Side-chain swaps in a minibinder against Cas2

The starting design is an 89-residue minibinder that lays its β-sheet against the CRISPR-associated endoribonuclease Cas2 from a Saprospiraceae bacterium. All structures and binding effects here are model predictions, and experiments might show otherwise.

Target sequence: MMNYFVSYDISSDRLRNRAAKTLLRLGCRRVQKSVFFAADYTPKELARLKDELHRLLYDHSEPTDSVLCIPVPRNHLPEVVWIGENEAYHQALQKEYSWLA

Starting binder: SVEAAFEKAKEIIREKNPKSVLVVLPDGEFEIDARDPASLDEAMRRGAESLLRAEVDDPVYLNFEVDGKLYTIKVLKLPGGKARLSLSS

Predicted structure:
């Protein structure tokens, strides 16, 4: 598993909203206006995220639209430097429950 | 087991009492009335069946909202007939 910051730079307001909804649907949480955190993603989760975002941008994006996925191993998370309000980031790192069934 | 994970998911959903749940499967998605017990039971059954057919590392997500707060239950099939359930918001 790996953690990702997912940052998008998308010109269209409508496409930005759709990107945000896709990321939320796939278990990511918003940490900045255009930055989401994907906690403990598997390779297949990342592949699905990439595929859905590719499809979203395929027919409707501008040449400068992009999405960046930055991997952050768990042991590197304490090295992330955050300047300003970061409560949403800390909440995105915390799970209310986790079980092995 | 995957079945035990979905029974726990049902318990959490009933406790939090959302109006609806969006079930995101490896190969599709559907939304149900979470306050209809039959609909919730069927959703858990379909989620478990889909997860059992899926490859390892390909989860089911259960998304729901309570009082404006979005929750996600992720259920992941693990080797050896185990499953991991996590709840985040």
């Amino acid at each position: 598993m790996m953690n990702y910051f997912v940052s998008y730079d998308i010109s269209s307001d409508r496409l930005r909203n759709r990107a945000a909804k896709t990321l939320l649907r796939l278990g990511c949480r918003r940490v900045q206006k255009s930055v989401f955190f994907a906690a403990d993603y598997t390779p297949k989760e990342l592949a699905r995220l990439k595929d859905e975002l590719h499809r979203l941008l395929y027919d409707h994006s501008e040449p400068t639209d992009s999405v960046l996925c930055i991997p952050v191993p768990r042991n590197h998370l304490p090295e992330v430097v955050w300047i300003g309000e970061n409560e949403a980031y800390h909440q995105a790192l915390q799970k209310e429950y986790s079980w092995l069934a | 087991s995957v079945e035990a994970a979905f029974e726990k998911a049902k318990e959490i959903i009933r406790e939090k009492n959302p109006k609806s749940v969006l079930v995101v499967l490896p190969d599709g998605e559907f939304e149900i009335d979470a306050r209809d017990p039959a609909s919730l039971d069927e959703a858990m059954r379909r989620g478990a069946e889909s997860l059992l057919r899926a490859e390892v590392d390909d989860p089911v997500y259960l998304n729901f909202e309570v009082d404006g707060k979005l929750y996600t239950i992720k259920v992941l099939k693990l080797p050896g007939g185990k499953a991991r359930l996590s709840l985040s918001s």

Binder strand 5 pairs backbone to backbone with the target's C-terminal strand, E96 to A101, with binder helix 1 alongside. Strands 1 to 4 face target L24 to R29 and D40 to R48. Each mutant is compared with the baseline, the best design so far.

Mutant 1. V56D alters a loop residue that grazes target K44, and N63Q lengthens a strand 3 amide that hydrogen-bonds to the backbone of target R25. The mutant is predicted to show reduced binding. Q63 also reaches the target's L24 backbone, but D56 makes no lasting contact, and bonds from binder L25 to target R48 and binder T72 to target R29 disappear. The longer amide may disturb the surrounding fit.

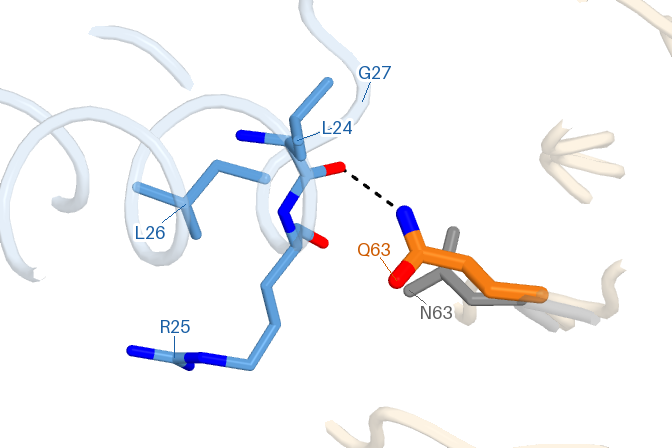
N63Q beside target L24, R25, L26 and G27, with the old side chain gray, the new one orange and target residues blue. Dashes in these pictures mark polar contacts in a single prediction; the discussion ignores those that don't recur across predictions.

Mutant 2. E55Y replaces a loop residue salt-bridged to target K44, and T72Q a strand 4 residue hydrogen-bonded to target R29. Here is what the pair does: it leaves predicted affinity about unchanged. Y55 still packs against K44, while Q72 merely brushes R29 and its surroundings. Neither polar link appears essential.

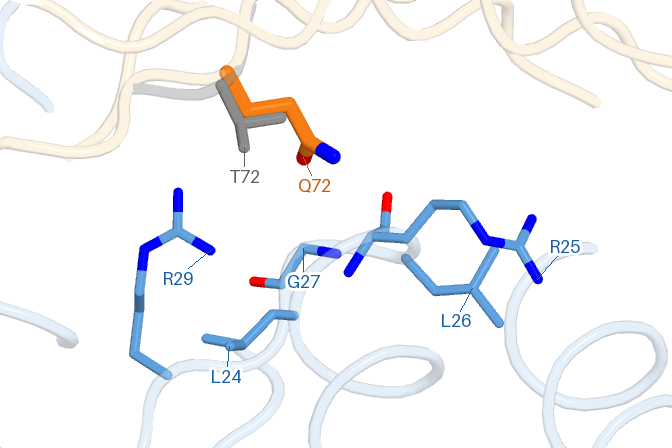
T72Q with target L24 to G27 and R29.

Mutant 3. D58P changes a strand 3 residue resting on target K44, and L70M a strand 4 residue resting on target L24 and R29. Set against the baseline, modelled binding is inferior. Both new residues make only glancing contact, and binder E55 loses its salt bridge to K44. Proline may distort the approach to K44, and flexible methionine may fit less snugly than leucine.

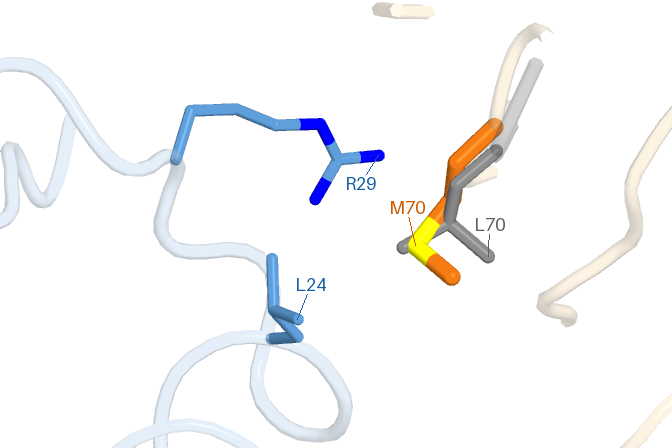
L70M with target L24 and R29.

Mutant 4. N63D makes the amide bonded to the target's R25 backbone an acid. L87I alters a strand 5 residue that pairs with and packs against target E96 and Y97. The predicted effect on binding is a large impairment. No reliable bound arrangement emerges, so contacts cannot explain it. One possibility is that aspartate cannot donate a hydrogen bond to a backbone carbonyl as asparagine can.

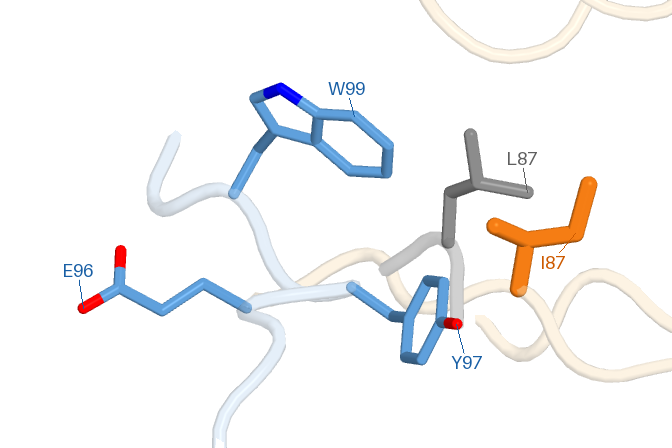
L87I with target E96, Y97 and W99.

Mutant 5. S1W enlarges the first residue, whose backbone bonds to target A101, and L87R puts a charge in place of the leucine on target E96 and Y97. This variant shows weaker computed binding. W1 only skims A101, and R87 keeps the backbone bond to Y97 but loses the packing and the bond to E96. Fraying at both ends of the paired strand is a likely cause.

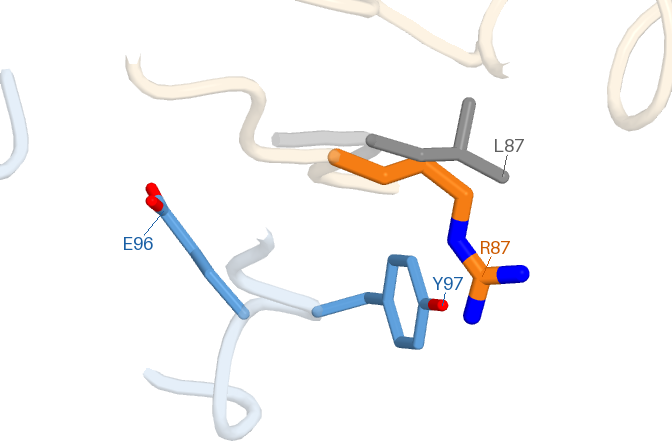
L87R with target E96 and Y97.

Mutant 6. K69R changes a strand 4 residue with no stable target contact, and R84L a strand 5 residue lightly touching target M1 and S98 to L100. Together they raise predicted affinity. R69 grazes target Q91, L84 keeps the same light contacts, and binder L85 now packs on target Y97. Removing a charge beside this partly hydrophobic stretch may help the strands settle, though either swap could be responsible. Both enter the baseline.

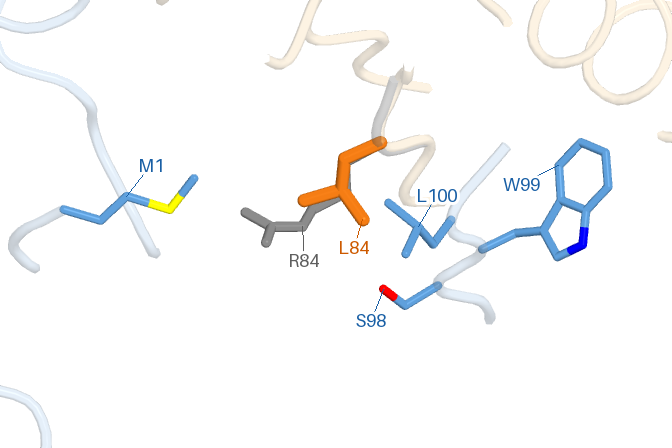
R84L with target M1, S98, W99 and L100.

Mutant 7. R69I and L84V revisit those positions, which lightly touch target Q91 and the region around target W99, respectively. Modelled binding proves about equal to the baseline's. I69 leaves the target, V84 brushes only W99, and binder S89 gains a hydrogen bond to Q91. Arginine at 69 seems dispensable, and a smaller hydrophobe seems adequate at 84. The baseline stands.

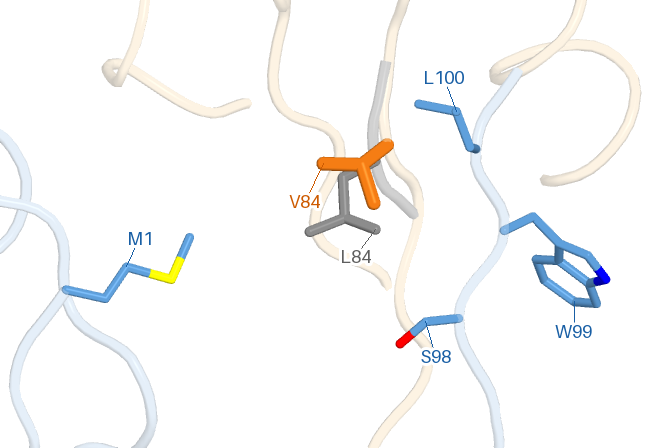
L84V with target M1, S98, W99 and L100.

Mutant 8. L25M alters a strand 1 residue whose backbone bonds to target R48, and S86D a strand 5 residue lying against target K95. The prediction is a probable improvement. M25 retains the backbone bond, while D86 stays against K95 and adds a hydrogen bond to target S98. An acid plausibly suits a site between a lysine and a hydroxyl, although its effect is not isolated. Both swaps are kept.

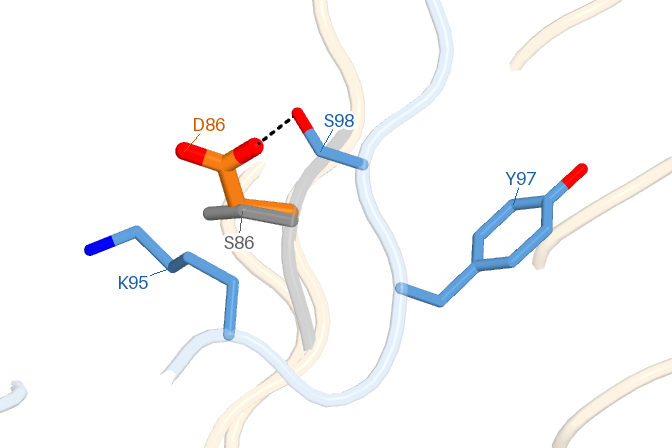
S86D with target K95, Y97 and S98.

Mutant 9. D57W and L87W install tryptophans where aspartate touches target T42 and K44 and leucine touches target E96 and Y97. Predicted binding is reduced. Both backbones keep their bonds, but W57 trades K44 for target M1, and binder K16 loses its salt bridge to E96. The bulky rings may displace useful contacts nearby.

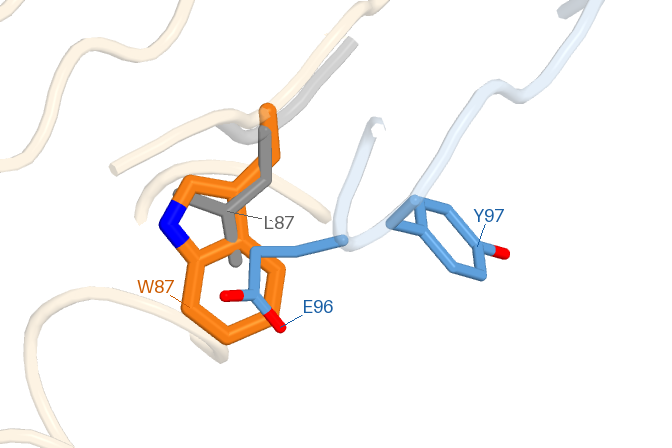
L87W with target E96 and Y97.

Mutant 10. V24T changes a strand 1 residue that grazes target R25, L26 and R48, and L76S a strand 4 residue packed on target T42. These swaps sharply lower computed affinity. T24 touches much as valine did, but S76 no longer reaches T42, and binder Y61 and L70 lose hydrogen bonds to the target's L26 backbone and R29. Making both positions polar probably removes hydrophobic support from the sheet.

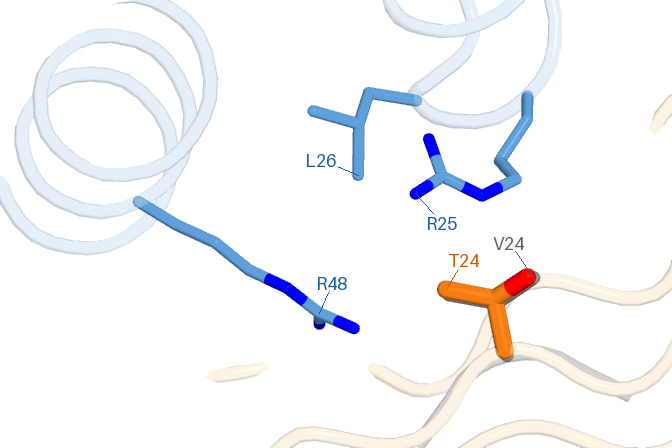
V24T with target R25, L26 and R48.

Mutant 11. L85N replaces the strand 5 leucine that packs on target Y97 and pairs with target W99. S89Y replaces the terminal serine bonded to target Q91. Against the baseline, predicted binding is far inferior. N85 keeps the pairing and leans on W99, but both it and binder K8 lose Y97. Y89 moves to target E96, and binder D86 nears the like-charged target D40. An amide is probably a poor substitute for leucine beside these aromatic rings.

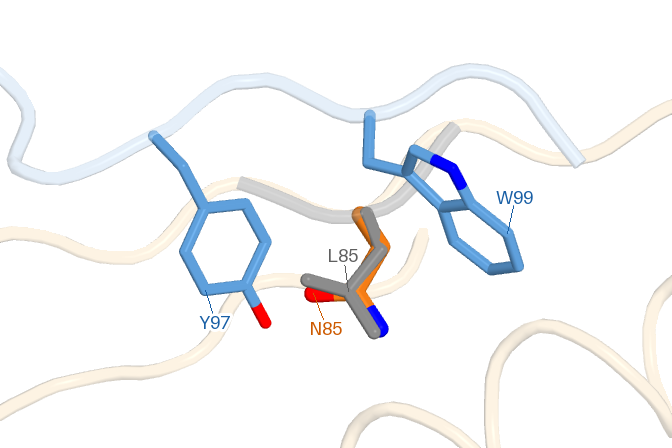
L85N with target Y97 and W99.

Mutant 12. E55D shortens the acid salt-bridged to target K44, and L78A trims a strand 4 residue that skims target L100. For predicted binding, this is probably a wash. D55 preserves the salt bridge, A78 still skims L100, and binder K82 and L84 now pack on that leucine. Neighbors may compensate for the lost bulk. Neither swap is kept.

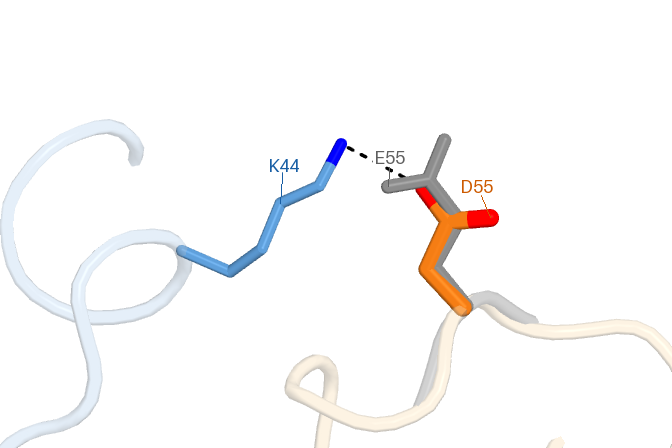
E55D with target K44.

Mutant 13. A4D charges a helix 1 residue close to target W99 and A101, and L85K charges the leucine that meets target Y97 and W99. The variant shows greatly reduced binding in the model. The binder shifts position, D4 loses contact, and K85 only grazes target E96, its pairing with W99 gone. As in mutant 11, the aromatic patch appears to disfavor polar replacements.

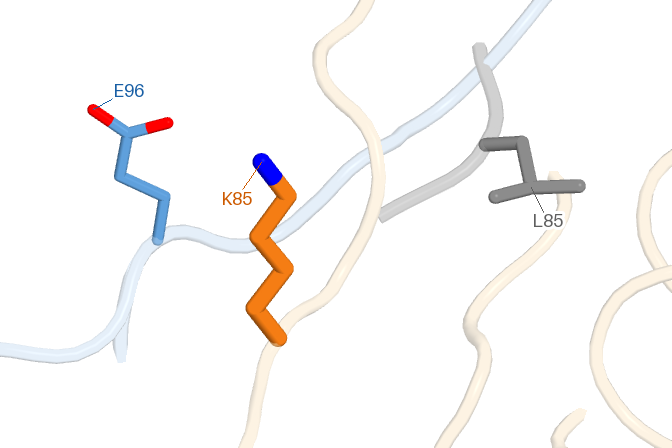
L85K near target E96, with the old binder laid onto the new pose.

Mutant 14. A5N enlarges another helix 1 alanine near target W99 and A101, and L87I again changes the leucine on target E96 and Y97. The pair lowers predicted affinity. N5 packs on W99 and bonds to the A101 backbone, while I87 keeps leucine's contacts, so the contacts do not explain the decline. Because the complex holds together here, N63D becomes the stronger suspect in mutant 4.

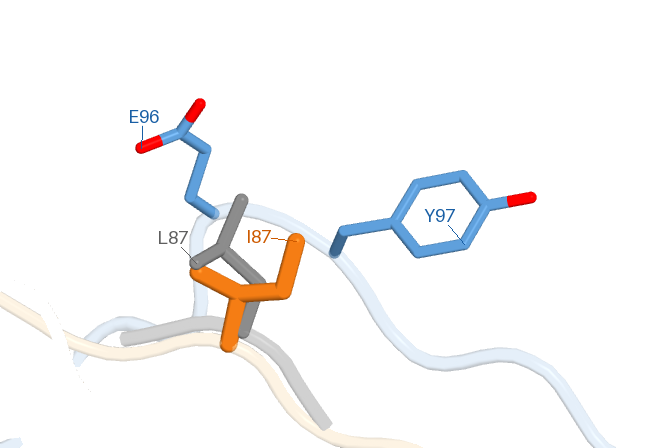
L87I with target E96 and Y97.

Mutant 15. N63S shortens the residue bonded to the target's R25 backbone, and L84K restores a positive charge beside target S98 to L100. Modelled binding falls below the baseline's. S63 loses contact, and K84 sits near target K95. Both the missing hydrogen bond and repulsion between the lysines could contribute.

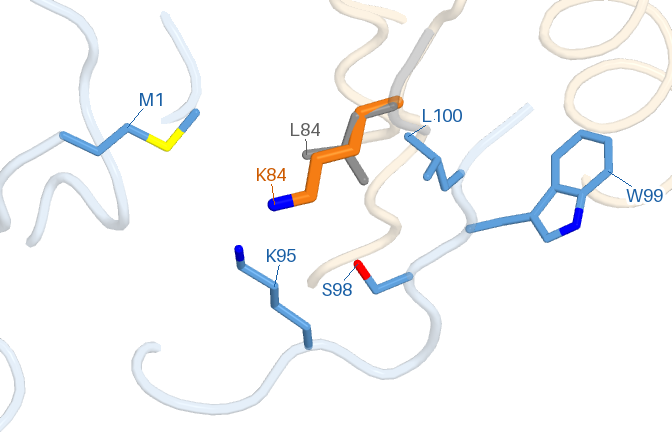
L84K with target M1, K95, S98, W99 and L100.

Mutant 16. D57G removes a strand 3 side chain lying on target T42 and K44, and P59V replaces the nearby proline on target E45. The predicted result is tighter binding. G57 retains the backbone bond to T42, V59 still packs on E45, and binder A4 settles on target W99. Local contacts explain little, but valine suits strands better than proline, and glycine may ease backbone strain. Both join the baseline.

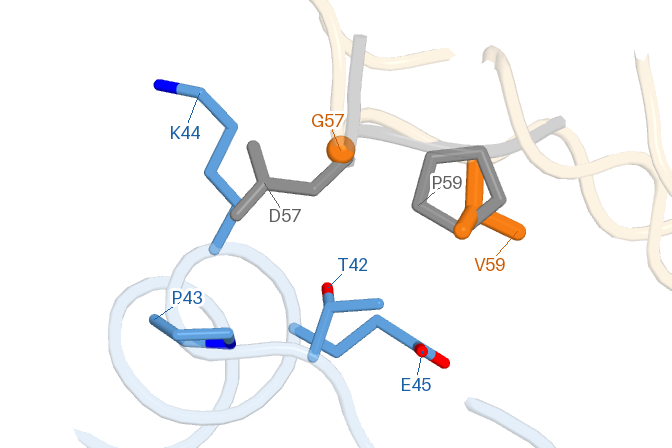
D57G and P59V with target T42, P43, K44 and E45.

Mutant 17. V59R puts a long, charged side chain in place of the valine on target E45, and L87I changes the leucine on target E96 and Y97. The computed effect is a severe impairment. I87 keeps its contacts, and R59 forms a salt bridge with E45 and bonds to the target's D40 backbone. However, binder K74 loses its own bond to D40, and binder Y61 loses its bond to the target's L26 backbone. Arginine may crowd an established network, though L87I could share the blame.

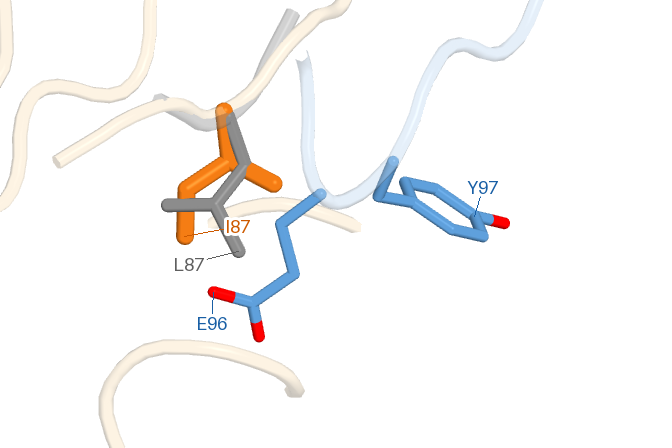
L87I with target E96 and Y97.

The best design overall is mutant 16, which carries L25M, D57G, P59V, K69R, R84L and S86D and is predicted to bind far better than the start.

Final binder: SVEAAFEKAKEIIREKNPKSVLVVMPDGEFEIDARDPASLDEAMRRGAESLLRAEVGDVVYLNFEVDGRLYTIKVLKLPGGKALLDLSS

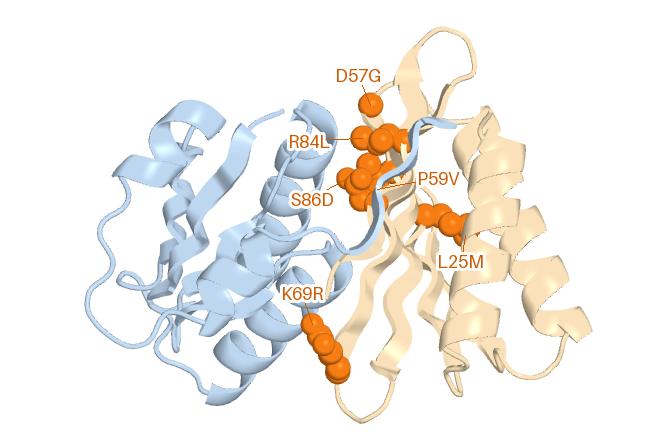
The final complex, with the target pale blue, the binder pale orange and side chains that differ from the start as orange spheres.

The predictions favor a binder that pairs through positions 83, 85 and 87 with the target's C-terminal strand and covers target Y97 and W99 with leucine at 85 and the face of helix 1. They favor leucine at 87, an uncharged hydrophobe at 84, and aspartate at 86, which in the final design salt-bridges target K95.

Across the sheet, they favor binder N63 against the target's R25 backbone, L70 on target L24 and R29, and L76 on target T42. Around target T42 to E45, the preferred set is glycine at 57 and valine at 59, with Y61 and K74 bonded to E45. Binder positions 55, 69, 72 and 78 look more tolerant.

Because every swap came with a partner, individual preferences remain inferences. The predictions argue against polar residues at 85 or at 24 and 76 together, an acid at 63, positive charge at 84, and bulky side chains at 57, 59 or 87, even when these make new contacts.